# Mutations in a minibinder against a bacterial antibiotic biosynthesis monooxygenase

The target is an antibiotic biosynthesis monooxygenase from bacteria.

Target sequence: MSELTVIVQAKAKPGKEAALEKAWRAIIAPTYNEPGCLRYLLHRAVEDPALFISIERWASKEAIDQHMATPHIQSLLKQVPDLVAGVPQIQIFESLSEGRSEKGKI

Starting binder sequence: NIFDEILDALERMMRRYKGTPAYRVIKAFYNLVKEFKNEVEEEEEDEEEEEEEEVLLQFILFLLRIIIRLAQ

Every structure and outcome below is a computed prediction, with nothing measured in a laboratory.

## Step 1: V25->A

V25->A, in the binder's second helix, leaves predicted binding about the same. Valine rests against target D65, M68 and A69, whereas alanine keeps only D65. The extra reach of valine therefore seems to contribute little. The starting sequence remains the working design.

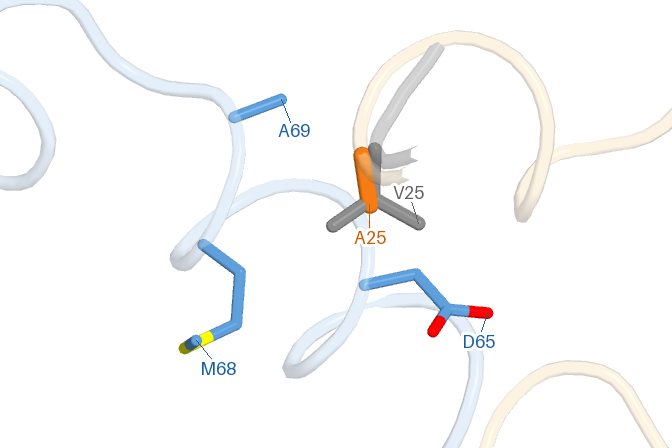
V25->A beside target D65, M68 and A69, with the old side chain in gray, the new one in orange and target residues in blue. Dashes in these pictures mark polar contacts in a single prediction; the description keeps to bonds found in a majority of the models.

## Step 2: F29->W/L63->V

The calculation strongly disfavors F29->W/L63->V. Beforehand, binder F29 lies against target M68, and binder L63, in the third helix, grazes target L77. Afterwards, the binder cannot be placed reliably. The larger indole may not fit, or the shorter valine may leave a gap, but the two effects cannot be separated. Neither mutation is kept.

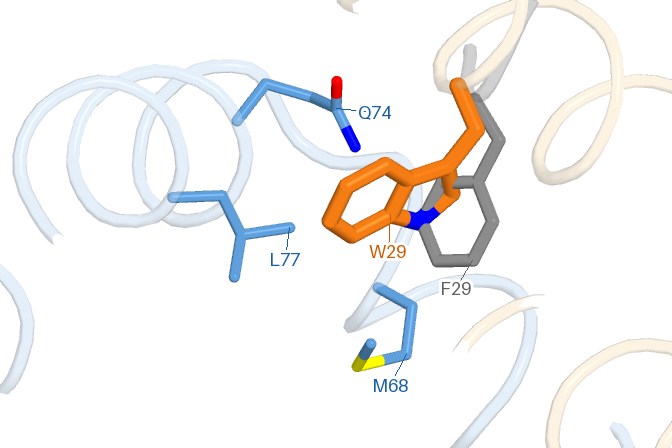
F29->W laid onto the earlier design's pose, near target M68, Q74 and L77.

## Step 3: F3->Y/F62->K

F3->Y/F62->K is predicted to destabilize the complex greatly and is discarded. Binder F3, in the first helix, has no lasting contact with the target, while binder F62 covers target V87, P88, Q89 and I90. The variant has no dependable binding geometry. A charged lysine on this largely nonpolar stretch is a plausible cause, although the tyrosine could also disturb the binder's fold.

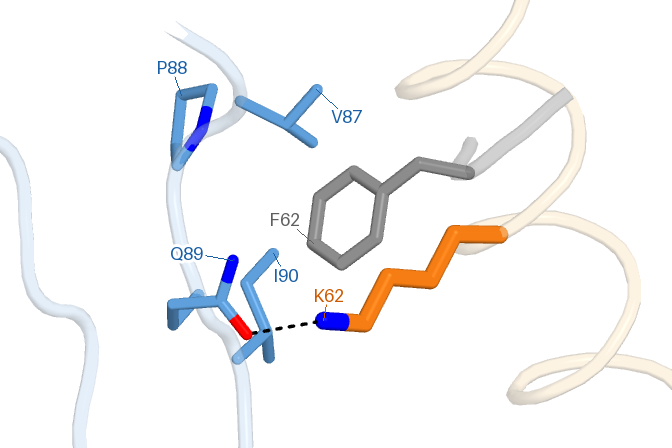
F62->K with target V87, P88, Q89 and I90.

## Step 4: A22->L

With A22->L, the binder is predicted to bind more tightly. Both side chains only brush target D65 from the second helix, so direct contact does not explain the gain. Elsewhere, binder F59 gains target L77, binder I66 gains target M68, and binder R69 forms a hydrogen bond to the backbone of target I90. Binder R24, V25 and A28 all lose target A69. Leucine may shift how the helices sit, bringing the third one closer. This variant becomes the working design.

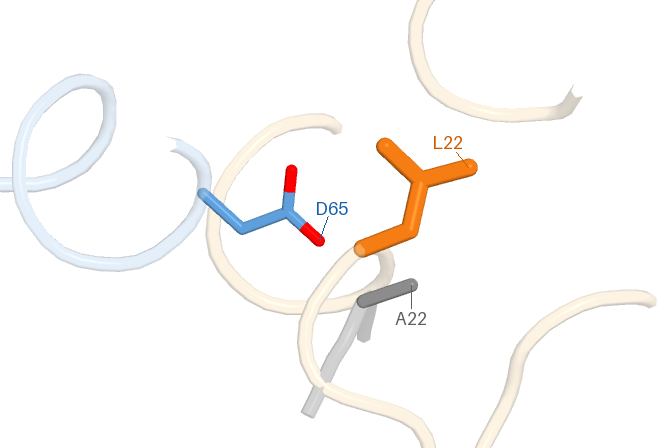
A22->L next to target D65.

## Step 5: F59->D/R69->D

Much weaker binding is predicted for F59->D/R69->D, both in the third helix. In the working design, F59 sits on the nonpolar target residues L77, V80 and P81, and R69 bonds to the backbone of target I90. The variant finds no convincing placement. Aspartate is costly to bury, and its carboxylate cannot donate a hydrogen bond as arginine does, so either mutation could be responsible. Both are dropped.

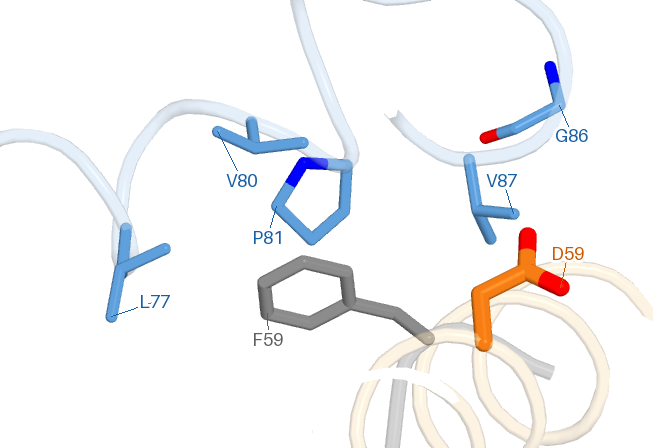
F59->D superimposed on the earlier design's pose, with target L77, V80, P81, G86 and V87.

## Step 6: L32->T

L32->T is heavily disfavored by the calculation. Leucine reaches from the second helix to target L77 and K78, whereas threonine only skims target Q74 and K78. A short, polar side chain probably cannot cover the target leucine and the hydrocarbon stem of the lysine. The working design keeps L32.

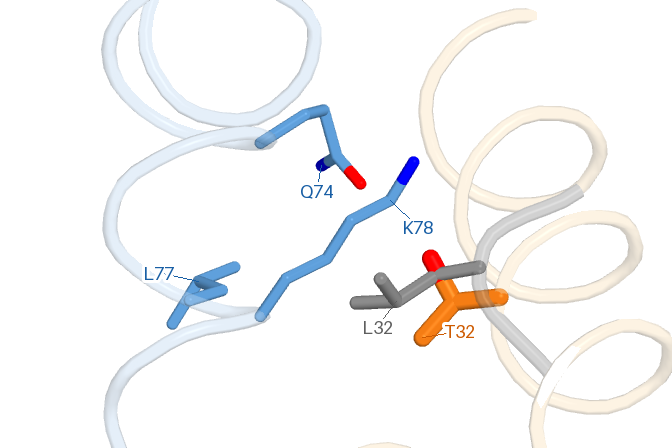
L32->T facing target Q74, L77 and K78.

## Step 7: V55->H/I67->L

Together, V55->H/I67->L in the third helix are predicted to stabilize the complex. Binder V55 hardly reaches target P81, but histidine lies against target P81 and G86 and hydrogen-bonds to the G86 backbone. Binder position 67 has no persistent target contact with either side chain. Contacts also form between binder F29 and target M68, and between binder F59 and target P88.

Histidine offers the more visible explanation, since a loop can leave backbone groups free for a polar partner, although leucine may help through packing within the binder. Both mutations enter the working design.

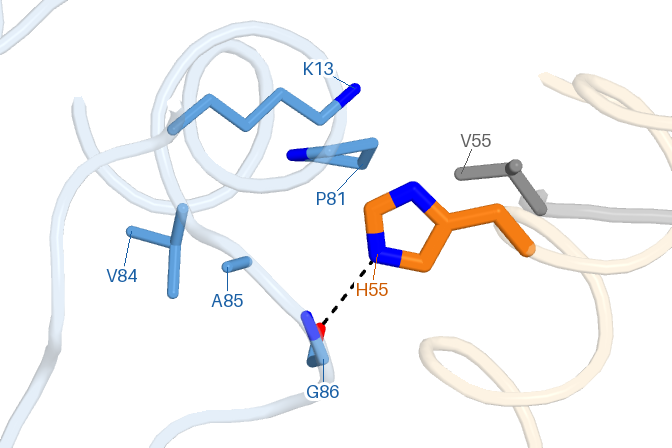
V55->H among target K13, P81, V84, A85 and G86.

## Step 8: F29->N

The F29->N variant is predicted to bind far more weakly and is set aside. In the working design, the phenyl ring spans target M68, Q74 and L77, and with asparagine the binder's position becomes uncertain. This single mutation suggests that the site depends on a broad nonpolar surface, which a small amide cannot supply.

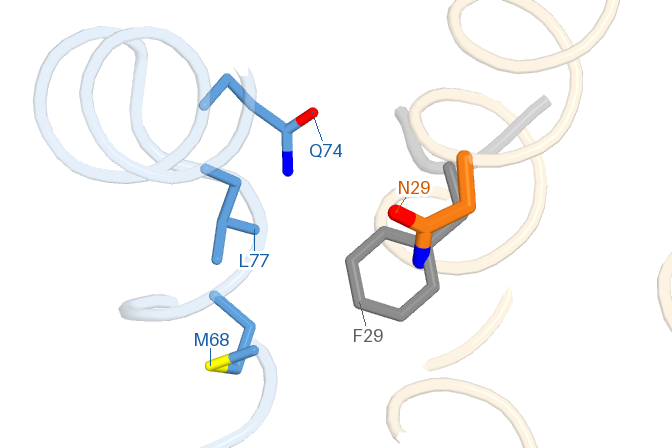
F29->N with target M68, Q74 and L77.

## Step 9: A28->G

The calculation is essentially indifferent to A28->G. Alanine in the second helix meets target Q74, which glycine only grazes, and contacts elsewhere are both gained and lost. The methyl group appears dispensable, but removing it brings no advantage, so the working design retains A28.

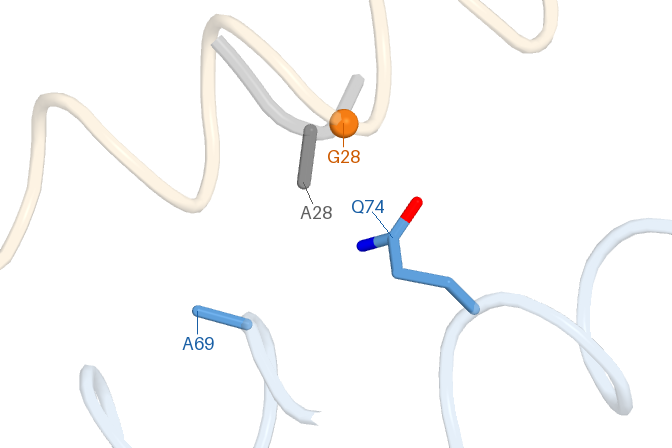
A28->G near target A69 and Q74.

## Step 10: P21->E/F36->A

A large destabilization is predicted for P21->E/F36->A, both in the second helix. Binder position 21 trades target E62 for Q66. Binder F36 rests on target K78 and P81, whereas alanine holds neither. Loss of the ring is a likely cause, though a glutamate close to the acidic target residues E62 and D65 may also cost something. The pair is not carried forward.

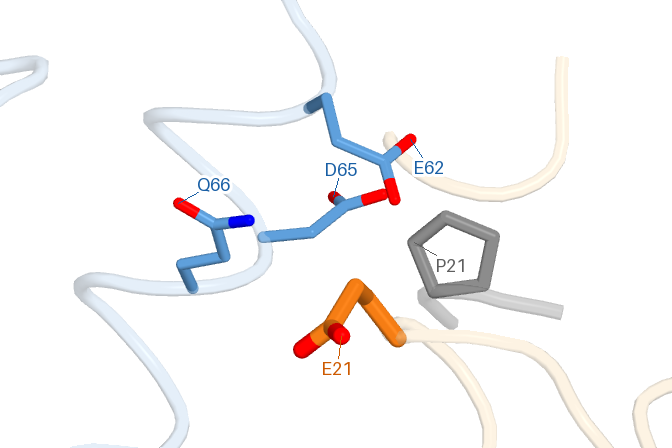
P21->E beside target E62, D65 and Q66.

## Step 11: L63->I

L63->I is predicted to weaken binding sharply. Leucine touches target L77, while isoleucine has no regular target contact, and binder V25 also loses target M68. The two side chains are isomers, so shape probably matters here: branching next to the backbone puts the bulk in a different place. L63 stays in the working design.

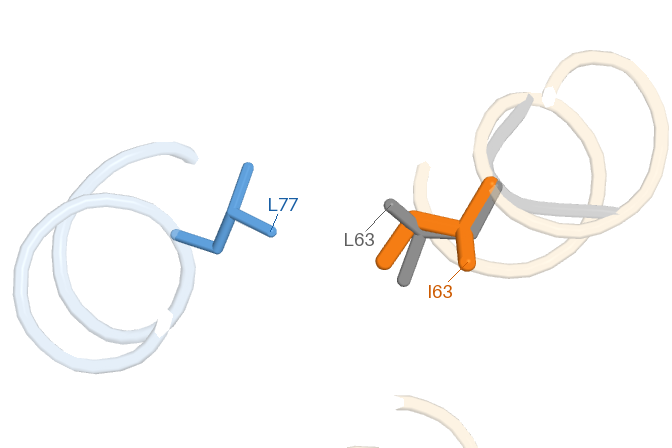
L63->I next to target L77.

## Step 12: P21->T/V25->A

The calculation favors P21->T/V25->A. Proline contacts only target E62, whereas threonine meets target E62, D65 and Q66 and hydrogen-bonds to D65. Binder L22 also settles against target D65, with a hydrogen bond involving the backbone. At binder position 25, firm contact with target D65 and M68 gives way to light contact with these and A69.

A hydroxyl is a good partner for a carboxylate, and V25->A alone is neutral in step 1, which points toward threonine. However, threonine is not tested alone, and the smaller alanine may give it room to approach. The working design takes both mutations.

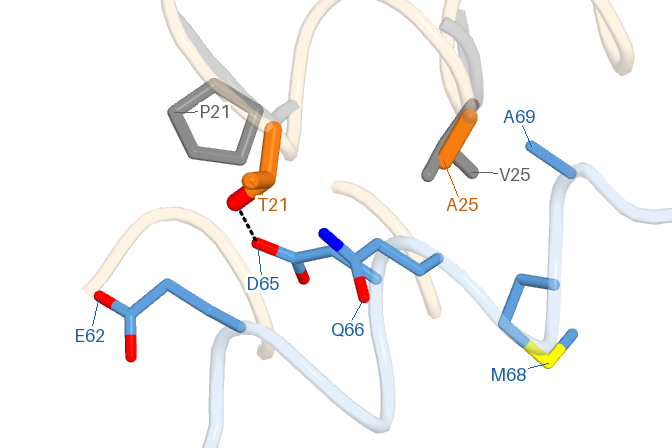
P21->T/V25->A with target E62, D65, Q66, M68 and A69.

## Step 13: L22->F

L22->F is predicted to destabilize the complex and is not adopted. Phenylalanine still lies against target D65, but the backbone hydrogen bond is gone. Binder T21 loses its packing against target D65, and binder F29 loses target M68 and L77. The rigid ring may nudge the second helix out of its closer fit.

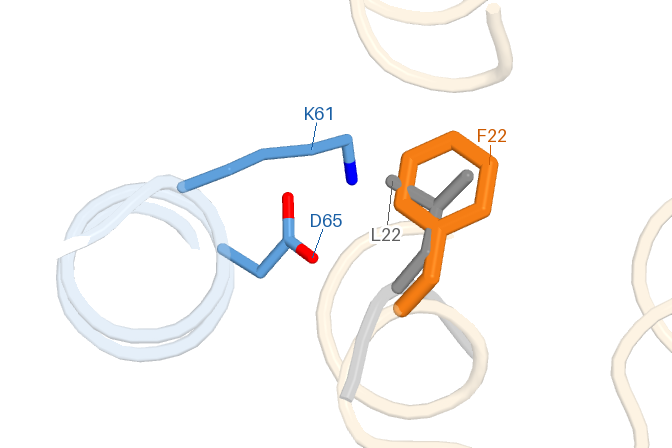
L22->F near target K61 and D65.

## Step 14: F59->I/L63->A

With F59->I/L63->A, the binder is expected to bind much more weakly. Binder F59 contacts target L77, V80, P81 and P88, while isoleucine keeps V80 and P88 and adds V87. Alanine at binder position 63 gives up target L77 and only brushes target M68. Both positions thus release target L77, which suggests that the smaller side chains underfill this patch, though their shares of the loss are unknown. The working design is unchanged.

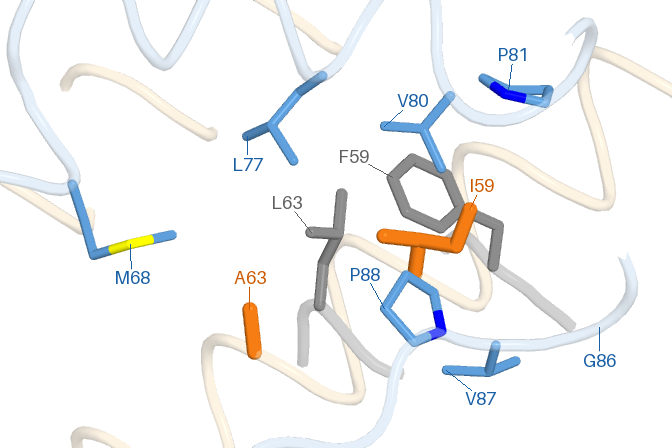
F59->I/L63->A with target M68, L77, V80, P81, G86, V87 and P88.

## Step 15: F29->N/F62->R

F29->N/F62->R is strongly disfavored by the calculation and is discarded. Binder F29 covers target M68, Q74 and L77, and binder F62 covers target V87, P88 and I90. Without these rings, no reliable arrangement of the complex emerges. F29->N alone has a similar effect in step 8, so this result says little about the arginine.

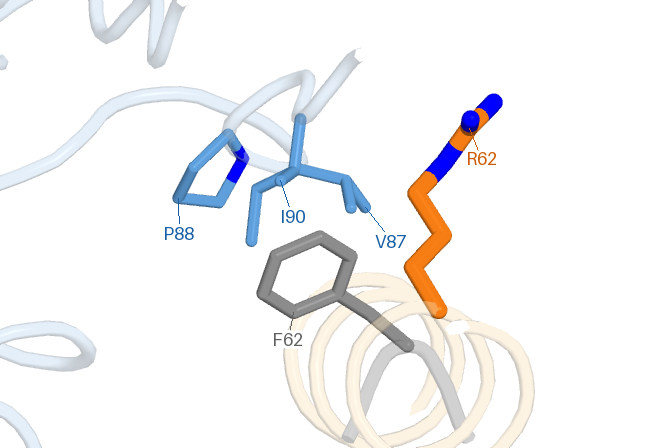
F62->R facing target V87, P88 and I90.

## Step 16: T21->K/F62->Y

Predicted binding falls steeply with T21->K/F62->Y. Lysine keeps target E62 but loses Q66 and D65, including the hydrogen bond. Tyrosine retains target I90 and bonds to its backbone, yet leaves target V87 and P88. A new salt bridge between binder E52 and target K13 does not rescue the variant. The added polar contacts seem to be worth less than those lost, and either mutation may be responsible. Neither is retained.

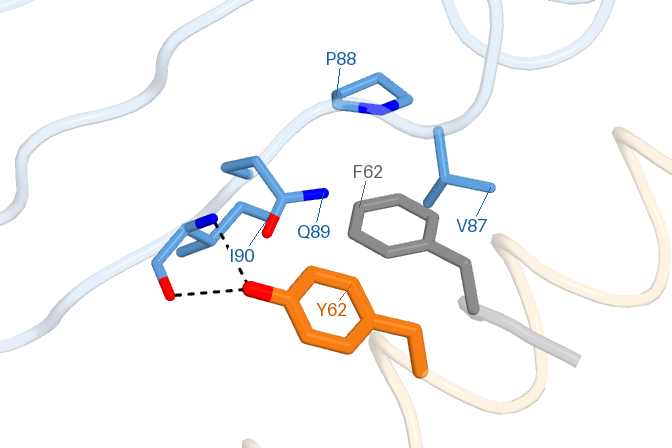
F62->Y alongside target V87, P88, Q89 and I90.

## Step 17: L22->Y/E35->N

L22->Y/E35->N, both in the second helix, is predicted to destabilize the complex severely. Tyrosine preserves leucine's packing and backbone hydrogen bond with target D65. Binder E35 forms a salt bridge with target K78, which the shorter, neutral asparagine scarcely reaches. Binder F29 and L63 both lose target L77. The missing charge pair may matter, as may a ring at binder position 22, given step 13. The working design keeps L22 and E35.

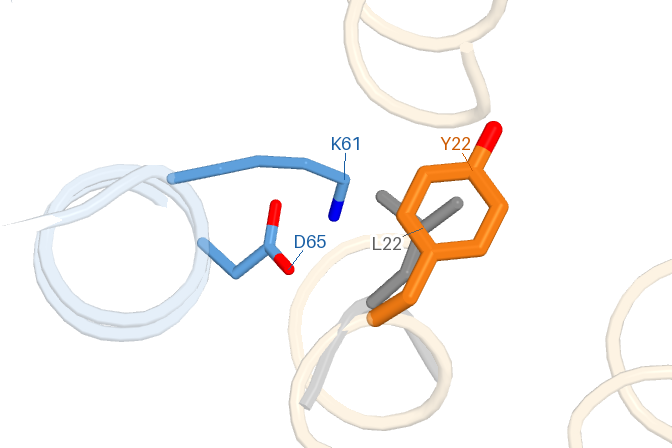
L22->Y beside target K61 and D65.

## Step 18: T21->I/F36->I

The T21->I/F36->I variant is predicted to bind more weakly and is not kept. Isoleucine at binder position 21 still contacts target E62, D65 and Q66, but has no hydroxyl to bond with D65. At binder position 36, it loses target K78 and P81, as alanine does in step 10. Either the missing hydrogen bond or the shorter reach could account for the decline.

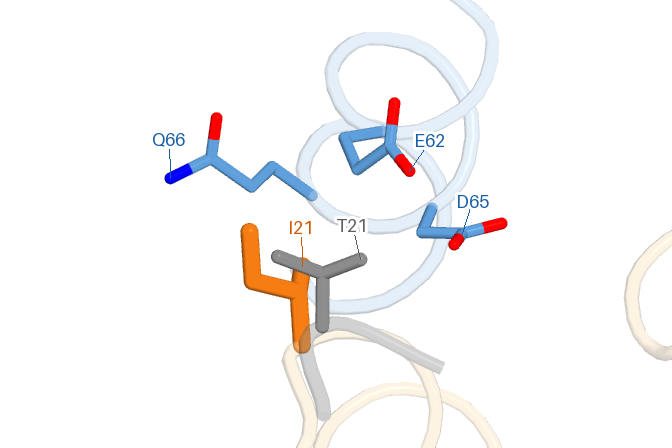
T21->I with target E62, D65 and Q66.

## The resulting design

The best design overall is the working design from step 12, which carries P21->T/A22->L/V25->A/V55->H/I67->L. The calculation favors it by a wide margin over the starting binder, and its interface is predicted with confidence.

Final binder sequence: NIFDEILDALERMMRRYKGTTLYRAIKAFYNLVKEFKNEVEEEEEDEEEEEEEEHLLQFILFLLRILIRLAQ

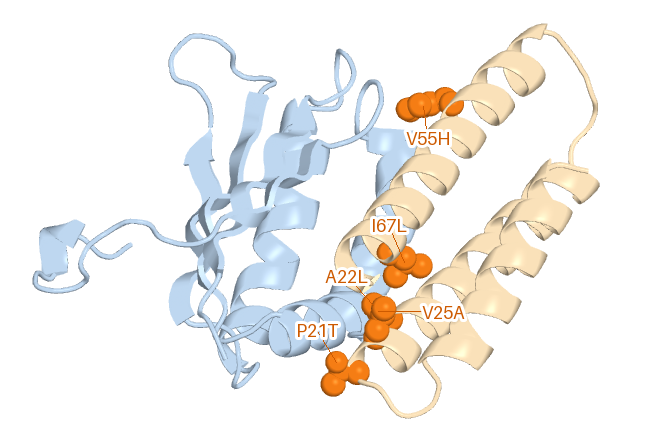
The whole final complex, with the target in pale blue, the binder in pale orange and the side chains that differ from the start as orange spheres.

## What this target wants from a binder

The predictions favor a nonpolar face built from the binder's second and third helices. Binder F29, L32, F59 and L63 converge on target L77, binder F36 covers target K78 and P81, and binder F62 lies along target V87, P88 and I90. Single mutations support phenylalanine at binder position 29 and leucine at 32 and 63. The case for phenylalanine at 36, 59 and 62 rests on paired mutations.

Around this face, the favored design places polar groups against specific partners: binder T21 with target D65, binder E35 with target K78, binder H55 with the backbone of target V84 and G86, and binder R69 with the backbone of target I90. None of these is tested in isolation. At binder position 22, leucine is preferred to both alanine and phenylalanine, while positions 25 and 28 tolerate smaller side chains.

The predictions argue against shrinking the central nonpolar side chains or replacing them with polar or charged ones. Even a change of branching, as at binder position 63, can carry a large predicted cost.